# A minibinder interface with heterodisulfide reductase subunit A-like protein

The starting design is a 92-residue minibinder that lays a strand and a helix against a bacterial heterodisulfide reductase subunit A-like protein. None of the binders here has been made or assayed; every structure and binding effect is a prediction.

Target sequence, possibly a single domain of the protein: MSSTDVNSERKALLFCTCSGACPSMEKINFWTLAERVRLELGDQVEFMALHPRLCEEDGERLMARILAPTLKFITPACAEKRQEKLLRDGFAKAGVPMDAEHWIPVSMAQQDTEQVLERIKAALGDGRGKE

Starting binder sequence: MSVEEKIEEKIKDFVDYVKGDPSYEEIQSALIILKIDLIEISLNSKKAFLAEYETENGLKITVSKKPKKDGFENGVRIAFKGLMFYFFIKDN

Co-folded model of the target and the binder:
Amino acid sequence: MSSTDVNSERKALLFCTCSGACPSMEKINFWTLAERVRLELGDQVEFMALHPRLCEEDGERLMARILAPTLKFITPACAEKRQEKLLRDGFAKAGVPMDAEHWIPVSMAQQDTEQVLERIKAALGDGRGKE
Amino acid sequence: MSVEEKIEEKIKDFVDYVKGDPSYEEIQSALIILKIDLIEISLNSKKAFLAEYETENGLKITVSKKPKKDGFENGVRIAFKGLMFYFFIKDN
Repeated sequence: MSSTDVNSERKALLFCTCSGACPSMEKINFWTLAERVRLELGDQVEFMALHPRLCEEDGERLMARILAPTLKFITPACAEKRQEKLLRDGFAKAGVPMDAEHWIPVSMAQQDTEQVLERIKAALGDGRGKE
Repeated sequence: MSVEEKIEEKIKDFVDYVKGDPSYEEIQSALIILKIDLIEISLNSKKAFLAEYETENGLKITVSKKPKKDGFENGVRIAFKGLMFYFFIKDN
């Protein structure tokens, strides 16, 4: 039996902490955040990676290995407009379009741990194919 | 080899590599490889475990395989010189 109406959209989380150096993220405890995501949201994602700087060469190498067109990527990181510019090369190198089917940016700027967690939860709900 | 011995071998390889004074970029690349190696050890384990390590050069590592309703969840956490790497994946 074919489940033509079942949305099995597979999601993954990819955090950029900006090496912990960004003042706009100073209220975030990244270890606590990552553990809360694993505990509370782990069943909703295929995997989660937290990385210091996705926009640099080693981050782009990571993205080339883990990005896939079969997944939708939620990226808690810097401001959404900045993410679009800074992550473009990594998505391109991985062959994954930076569009609504494959990418949901989440800004961590000027947020605390709970606020980021809530934004991630909202992004996971939007990824269910409610469009 | 036990899961712990496999993990310790990979950590020792990284620590020994860093003694050769590689560049910052080379260290970051080695940490990515270490993360991949450690998550693979966790994925291949048949048993739940939790292993925690801290080296003299400041490497902190947690590797885990946690029981879940539908199998296991595998995780690796690495901290080194202000760099933070975390990865978890549902069991295959």

The binder's fourth strand pairs with a target strand, with backbone hydrogen bonds from binder Y86 and F88 to target L50 and M48. Binder M84, Y86 and F88 face the target helix that carries F30, W31 and R38, while binder F85, F87 and I89 cover target F47, A49, H51 and P52. On one flank, the binder's third strand meets target W31 and R38. On the other, its second helix lies against target H51, D58 and R65.

Each round makes one mutation in the template, meaning the best binder so far. Only a mutation predicted to improve on the template is carried forward.

## The fourth strand and the neighboring helix

In round 1, our model estimates that M84P diminishes binding. Binder M84 rests against target F30 and W31, and with proline there the binder cannot be placed reliably. Proline has less reach than methionine and lacks a backbone NH, so lost packing and a disturbed strand are both plausible causes.

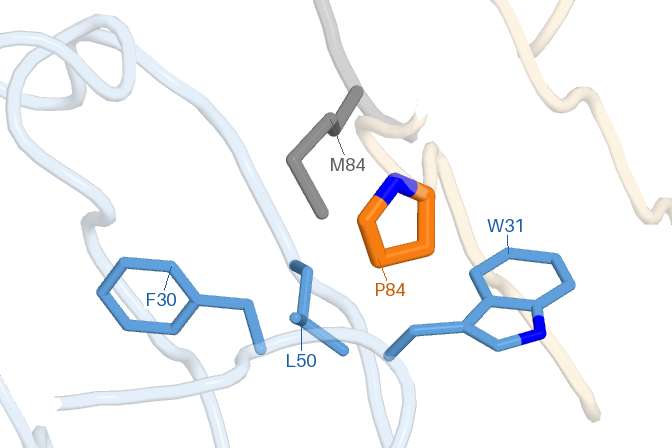
Binder mutation M84P, with the old side chain in gray, the new one in orange, and target F30, W31 and L50 in blue. These views use one predicted model apiece and draw its polar contacts as dashes; some don't hold up in repeat predictions, and the text doesn't count them.

After M84E in round 2, the binder is predicted to hold the target more loosely than the template does. Again, no dependable arrangement of the complex emerges. Taken with the proline result, this suggests that the aromatic patch at target F30 and W31 prefers a long, nonpolar partner.

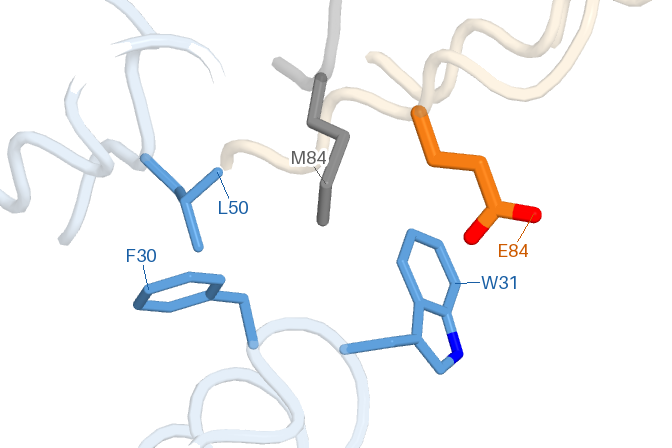
Binder mutation M84E beside target F30, W31 and L50.

There is reason to expect that I32T, in round 3, makes binding much stronger. The isoleucine presses against target H51 and D58, whereas threonine keeps only the H51 contact. Farther away, binder K90 gains a hydrogen bond to the backbone of target G42. A smaller, polar side chain probably suits the histidine and aspartate better than a bulky hydrocarbon does. I32T joins the template.

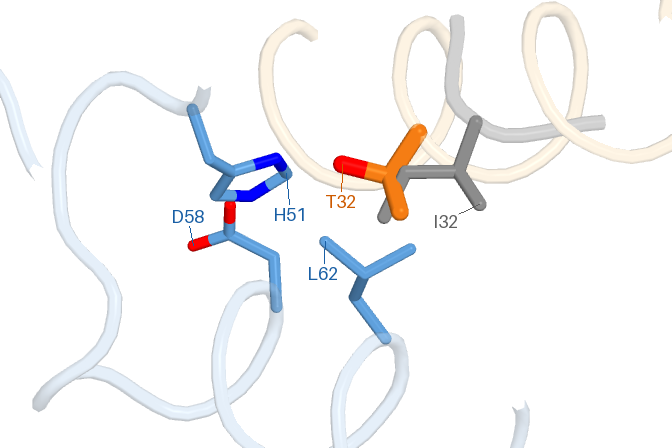
Binder mutation I32T with target H51, D58 and L62.

In round 4, K90L basically leaves predicted binding where it is. At the end of the fourth strand, the lysine forms a salt bridge with target D43 and a hydrogen bond to the backbone of target G42. Leucine only grazes these residues and target E46. The polar links seem to add little, perhaps because water competes for them.

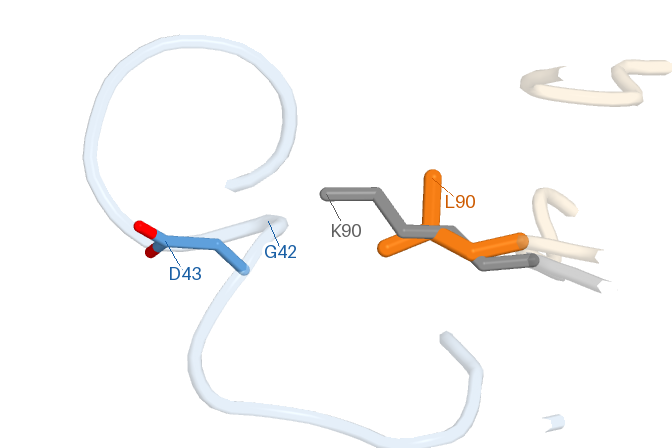
Binder mutation K90L near target G42 and D43.

## The flanks: third strand and second helix

With R77P in place in round 5, the modelled binder engages the target far worse than the template does. Binder R77 leans on target W31 from the third strand, and the proline variant has no trustworthy bound position. Proline can distort a strand, but there are no new contacts to inspect, so the cause remains uncertain.

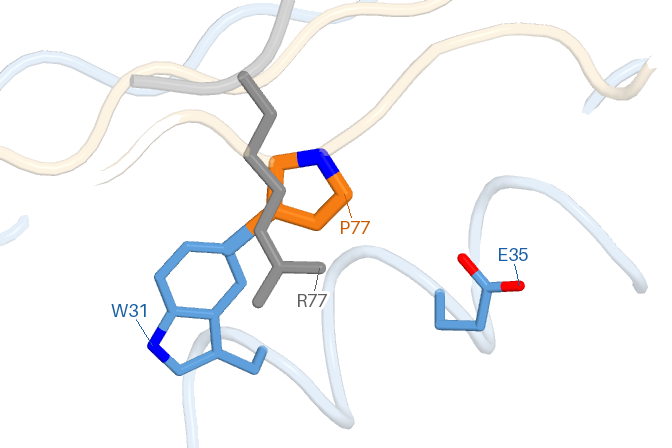
Binder mutation R77P beside target W31 and E35.

For round 6, the model estimates that K35R leaves binding essentially unchanged. The lysine, on the second helix, hydrogen bonds to target H51. Arginine keeps that bond, adds one to the backbone of target L50 and touches target L62, while binder K90 loses its bond to target G42. The added contacts bring no clear net benefit, and the template keeps its lysine.

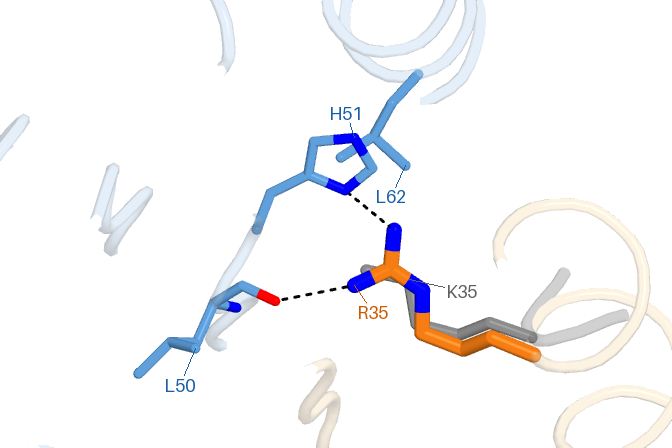
Binder mutation K35R with target L50, H51 and L62.

After T32S in round 7, the binder is expected to hold on about as tightly as the template. Serine gives up threonine's packing against target H51 and only brushes target D58, while binder Y86 picks up contact with target R38. Threonine's methyl group appears dispensable, which fits a site that favors small, polar residues. T32 stays.

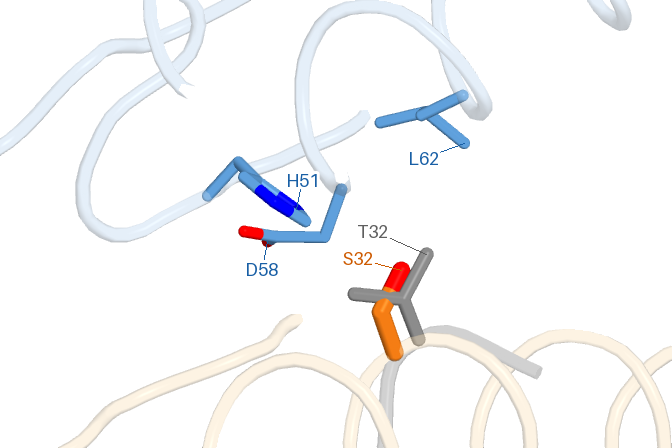
Binder mutation T32S among target H51, D58 and L62.

Round 8 gives reason to expect that I33D makes binding much stronger. The isoleucine has no lasting contact with the target, but aspartate forms a salt bridge with target R61. Nearby, the backbone of binder S29 gains a hydrogen bond to the same arginine, and binder T32 settles against target D58. The charge pair likely helps seat this stretch of helix. I33D is carried forward alongside I32T.

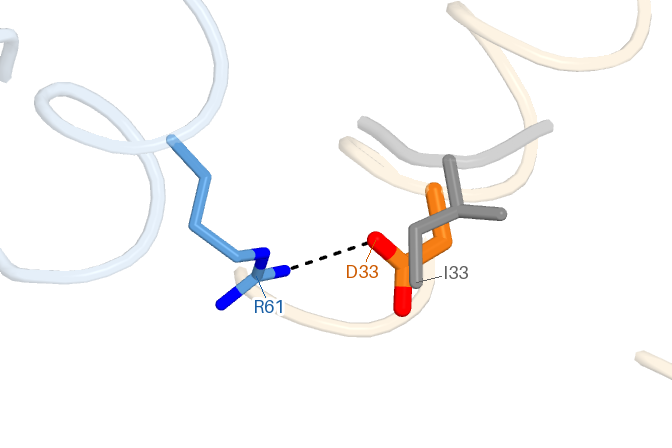
Binder mutation I33D and target R61.

E25K, in round 9, pushes computed binding basically nowhere. Binder E25 has no steady partner on the target, and lysine only skims target E56, although binder K35 gains contact with target L62. Reversing the charge probably matters little because this part of the helix lies at the edge of the interface.

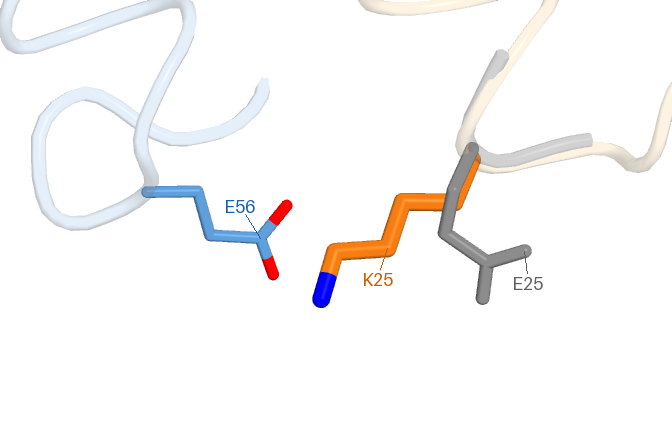
Binder mutation E25K and target E56.

## Around target L50, H51 and P52

With F85A in place in round 10, the target is predicted to be engaged far worse than by the template. The phenylalanine ring lies against target H51 and P52, whereas alanine makes only glancing contact with target W31 and L50. Binder T32 also loses its hydrogen bond to target H51. Removing the ring likely leaves a gap that new packing between binder M84 and target L50 cannot offset.

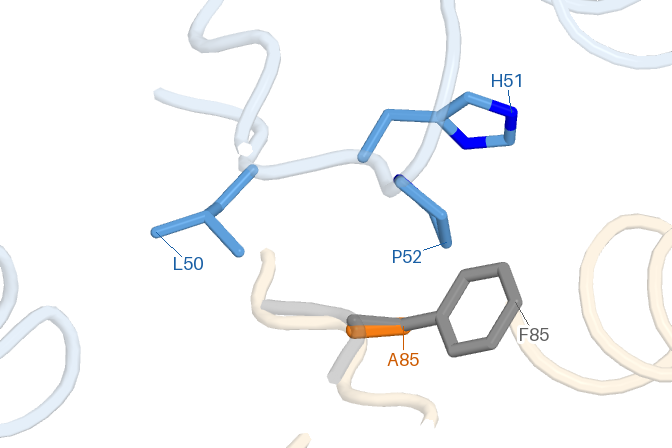
Binder mutation F85A with target L50, H51 and P52.

In round 11, our model estimates that F85H makes little difference to binding. Histidine still rests on target P52, though the packing against target H51 is gone, as is the bond from the binder S29 backbone to target R61. Set beside the alanine result, this suggests that the position needs a ring's bulk and tolerates some polarity. F85 remains in the template.

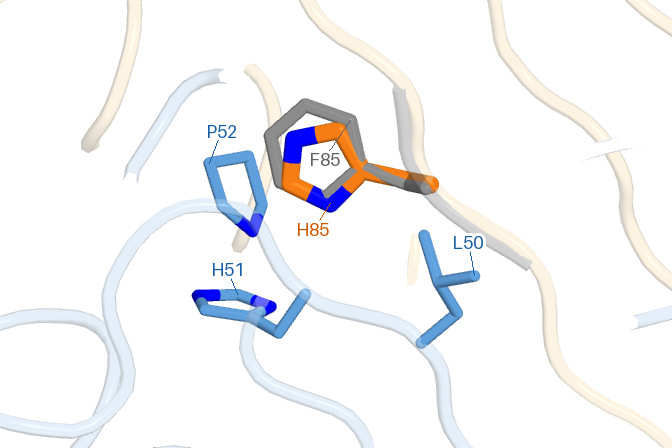
Binder mutation F85H with target L50, H51 and P52.

After M84P is tried on the current template in round 12, the modelled binder holds the target more loosely. This time the complex can be examined: proline touches target W31 and L50 but loses methionine's contact with target F30. The helix contacts change too, as binder Q28 lets go of target P52 and D58 and binder S29 loses its backbone bond to target R61. New packing of binder S29 on target D58 and binder L83 on target S19 apparently does not compensate.

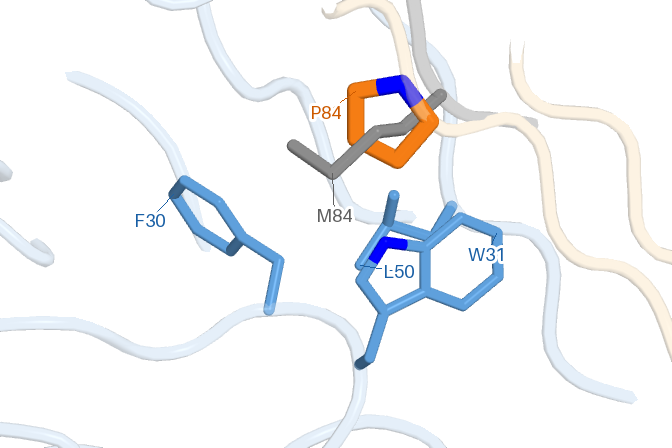
Binder mutation M84P beside target F30, W31 and L50.

There is reason to expect stronger binding from K35F in round 13. In this template the lysine hydrogen bonds to the backbone of target L50, and phenylalanine trades that bond for packing against target L62. Binder A79 and M84 gain contact with target W31 and L50, respectively, while binder F87 loses target I66 and binder K90 loses its bond to target G42. Arginine also reached the leucine without a predicted gain, so the benefit may come from placing an uncharged, hydrophobic ring there. K35F enters the template.

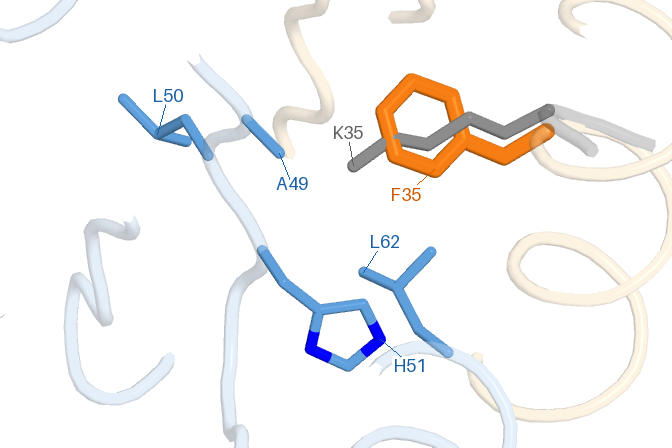
Binder mutation K35F among target A49, L50, H51 and L62.

## The target helices and adjoining loops

Basically, A79W in round 14 moves predicted binding neither up nor down. Alanine and tryptophan both touch target W31 from the binder's third strand. The much larger side chain finds no additional partner, which may be why it adds nothing, and A79 stays.

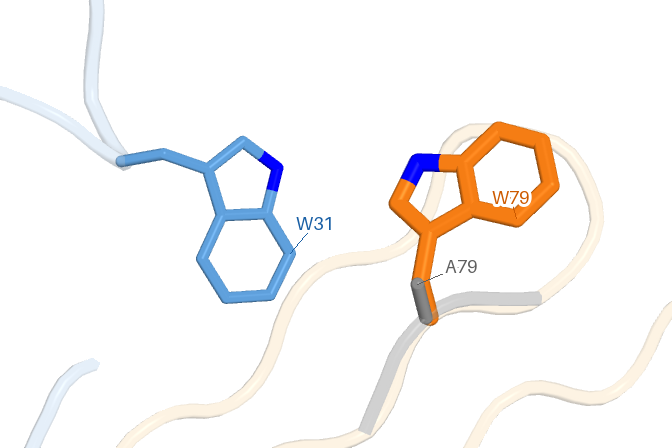
Binder mutation A79W beside target W31.

With R77P placed in the current template in round 15, the target is expected to be engaged about as well as before. The arginine rests on target W31 and forms a salt bridge with target E35, and proline keeps only the W31 contact. The contacts do not explain the contrast with round 5. Possibly the improved helix now holds the binder in place well enough to tolerate the change. The template keeps R77.

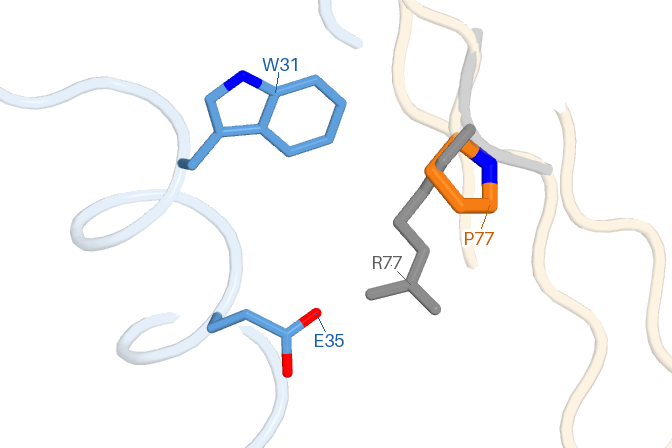
Binder mutation R77P with target W31 and E35.

The model estimates that D33T, in round 16, does not appreciably change binding. Threonine replaces the salt bridge to target R61 with a hydrogen bond, and binder L83 gains contact with target S19. A polar partner for the arginine seems sufficient in this template, even without a negative charge. D33 is retained.

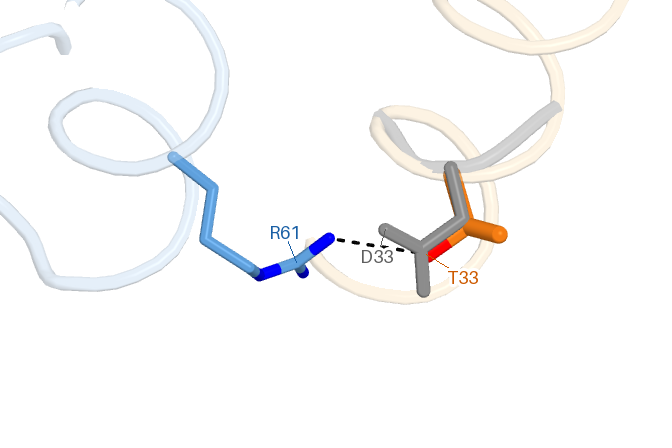
Binder mutation D33T and target R61.

After F88V in round 17, the binder's computed hold is about as tight as the template's. Phenylalanine spreads across target V37, R38, G42, V45 and M48. Valine packs only against R38 but preserves the backbone hydrogen bond with M48. Binder E73, A79 and Y86 also lose packing against target R38, W31 and E35, respectively. Strand pairing may matter more here than side-chain size, and valine is well suited to strands. F88 stays.

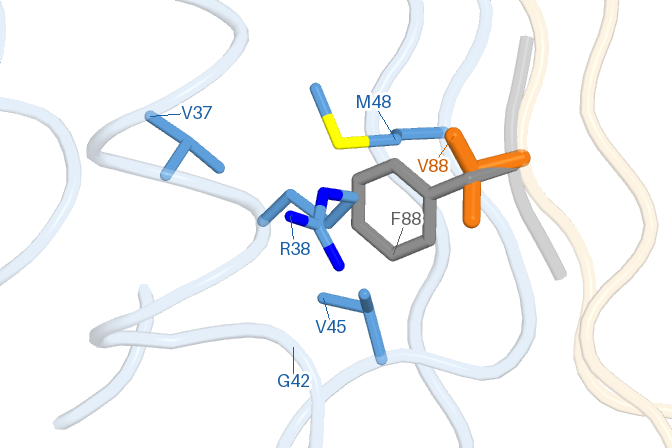
Binder mutation F88V among target V37, R38, G42, V45 and M48.

In round 18, there is reason to expect that T32K makes binding much weaker. Threonine in this template hydrogen bonds to target H51 and D58, and lysine lies against both without those bonds. Binder S29 gains a hydrogen bond to target D58 but loses its backbone bond to target R61, and binder Q28 loses its contacts with target P52 and D58. Like isoleucine, lysine is probably too large for the site, despite the nearby opposite charge.

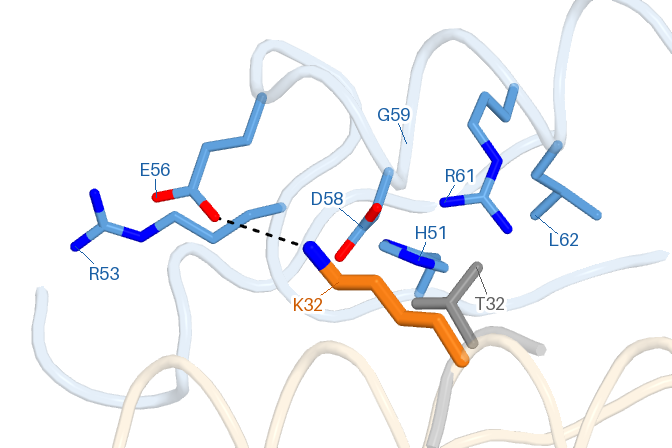
Binder mutation T32K with surrounding target residues, including H51, D58, R61 and L62.

In round 19, L83E basically leaves predicted binding level. Leucine sits against target P52, while glutamate makes only faint contact with target S19 and P52. Binder Q28 shifts from target P52 and D58 to target R53, which also forms a salt bridge with binder E25. These gains and losses may cancel, and the mutation is not carried forward.

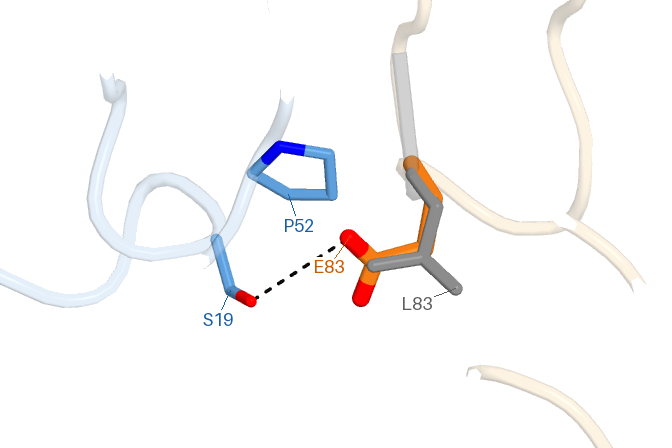
Binder mutation L83E near target S19 and P52.

## The whole interface

The best design carries I32T, I33D and K35F, all on the second helix, and is predicted to bind far better than the starting design.

Its sequence is: MSVEEKIEEKIKDFVDYVKGDPSYEEIQSALTDLFIDLIEISLNSKKAFLAEYETENGLKITVSKKPKKDGFENGVRIAFKGLMFYFFIKDN

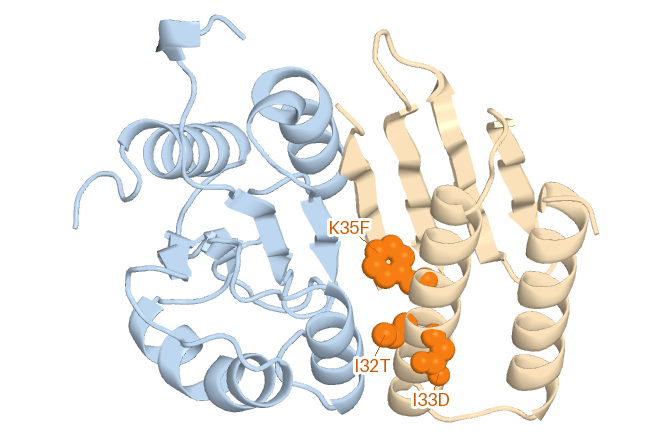
The final complex, with the target in pale blue, the binder in pale orange and the side chains that differ from the start as orange spheres.

The predictions favor a binder that pairs a strand with target M48 and L50 and supports it with a closely fitted helix. On the strand, they favor a long, nonpolar residue at binder position 84 against target F30 and W31, and a ring at position 85 against target P52. Binder Y86 and F87 also pack against the target, but neither is varied here.

On the helix, the favored residues are a small, polar one at binder position 32 beside target H51 and D58, an acid or other hydrogen-bond acceptor at 33 for target R61, and a hydrophobic ring at 35 against target L62. Binder positions 25, 79, 83, 88 and 90 each tolerate the one substitution tried.

The predictions argue against bulky residues at binder position 32, removal of the ring at 85, and proline or glutamate at 84. Proline at 77 is a risk, since it is tolerated in one template and very costly in another.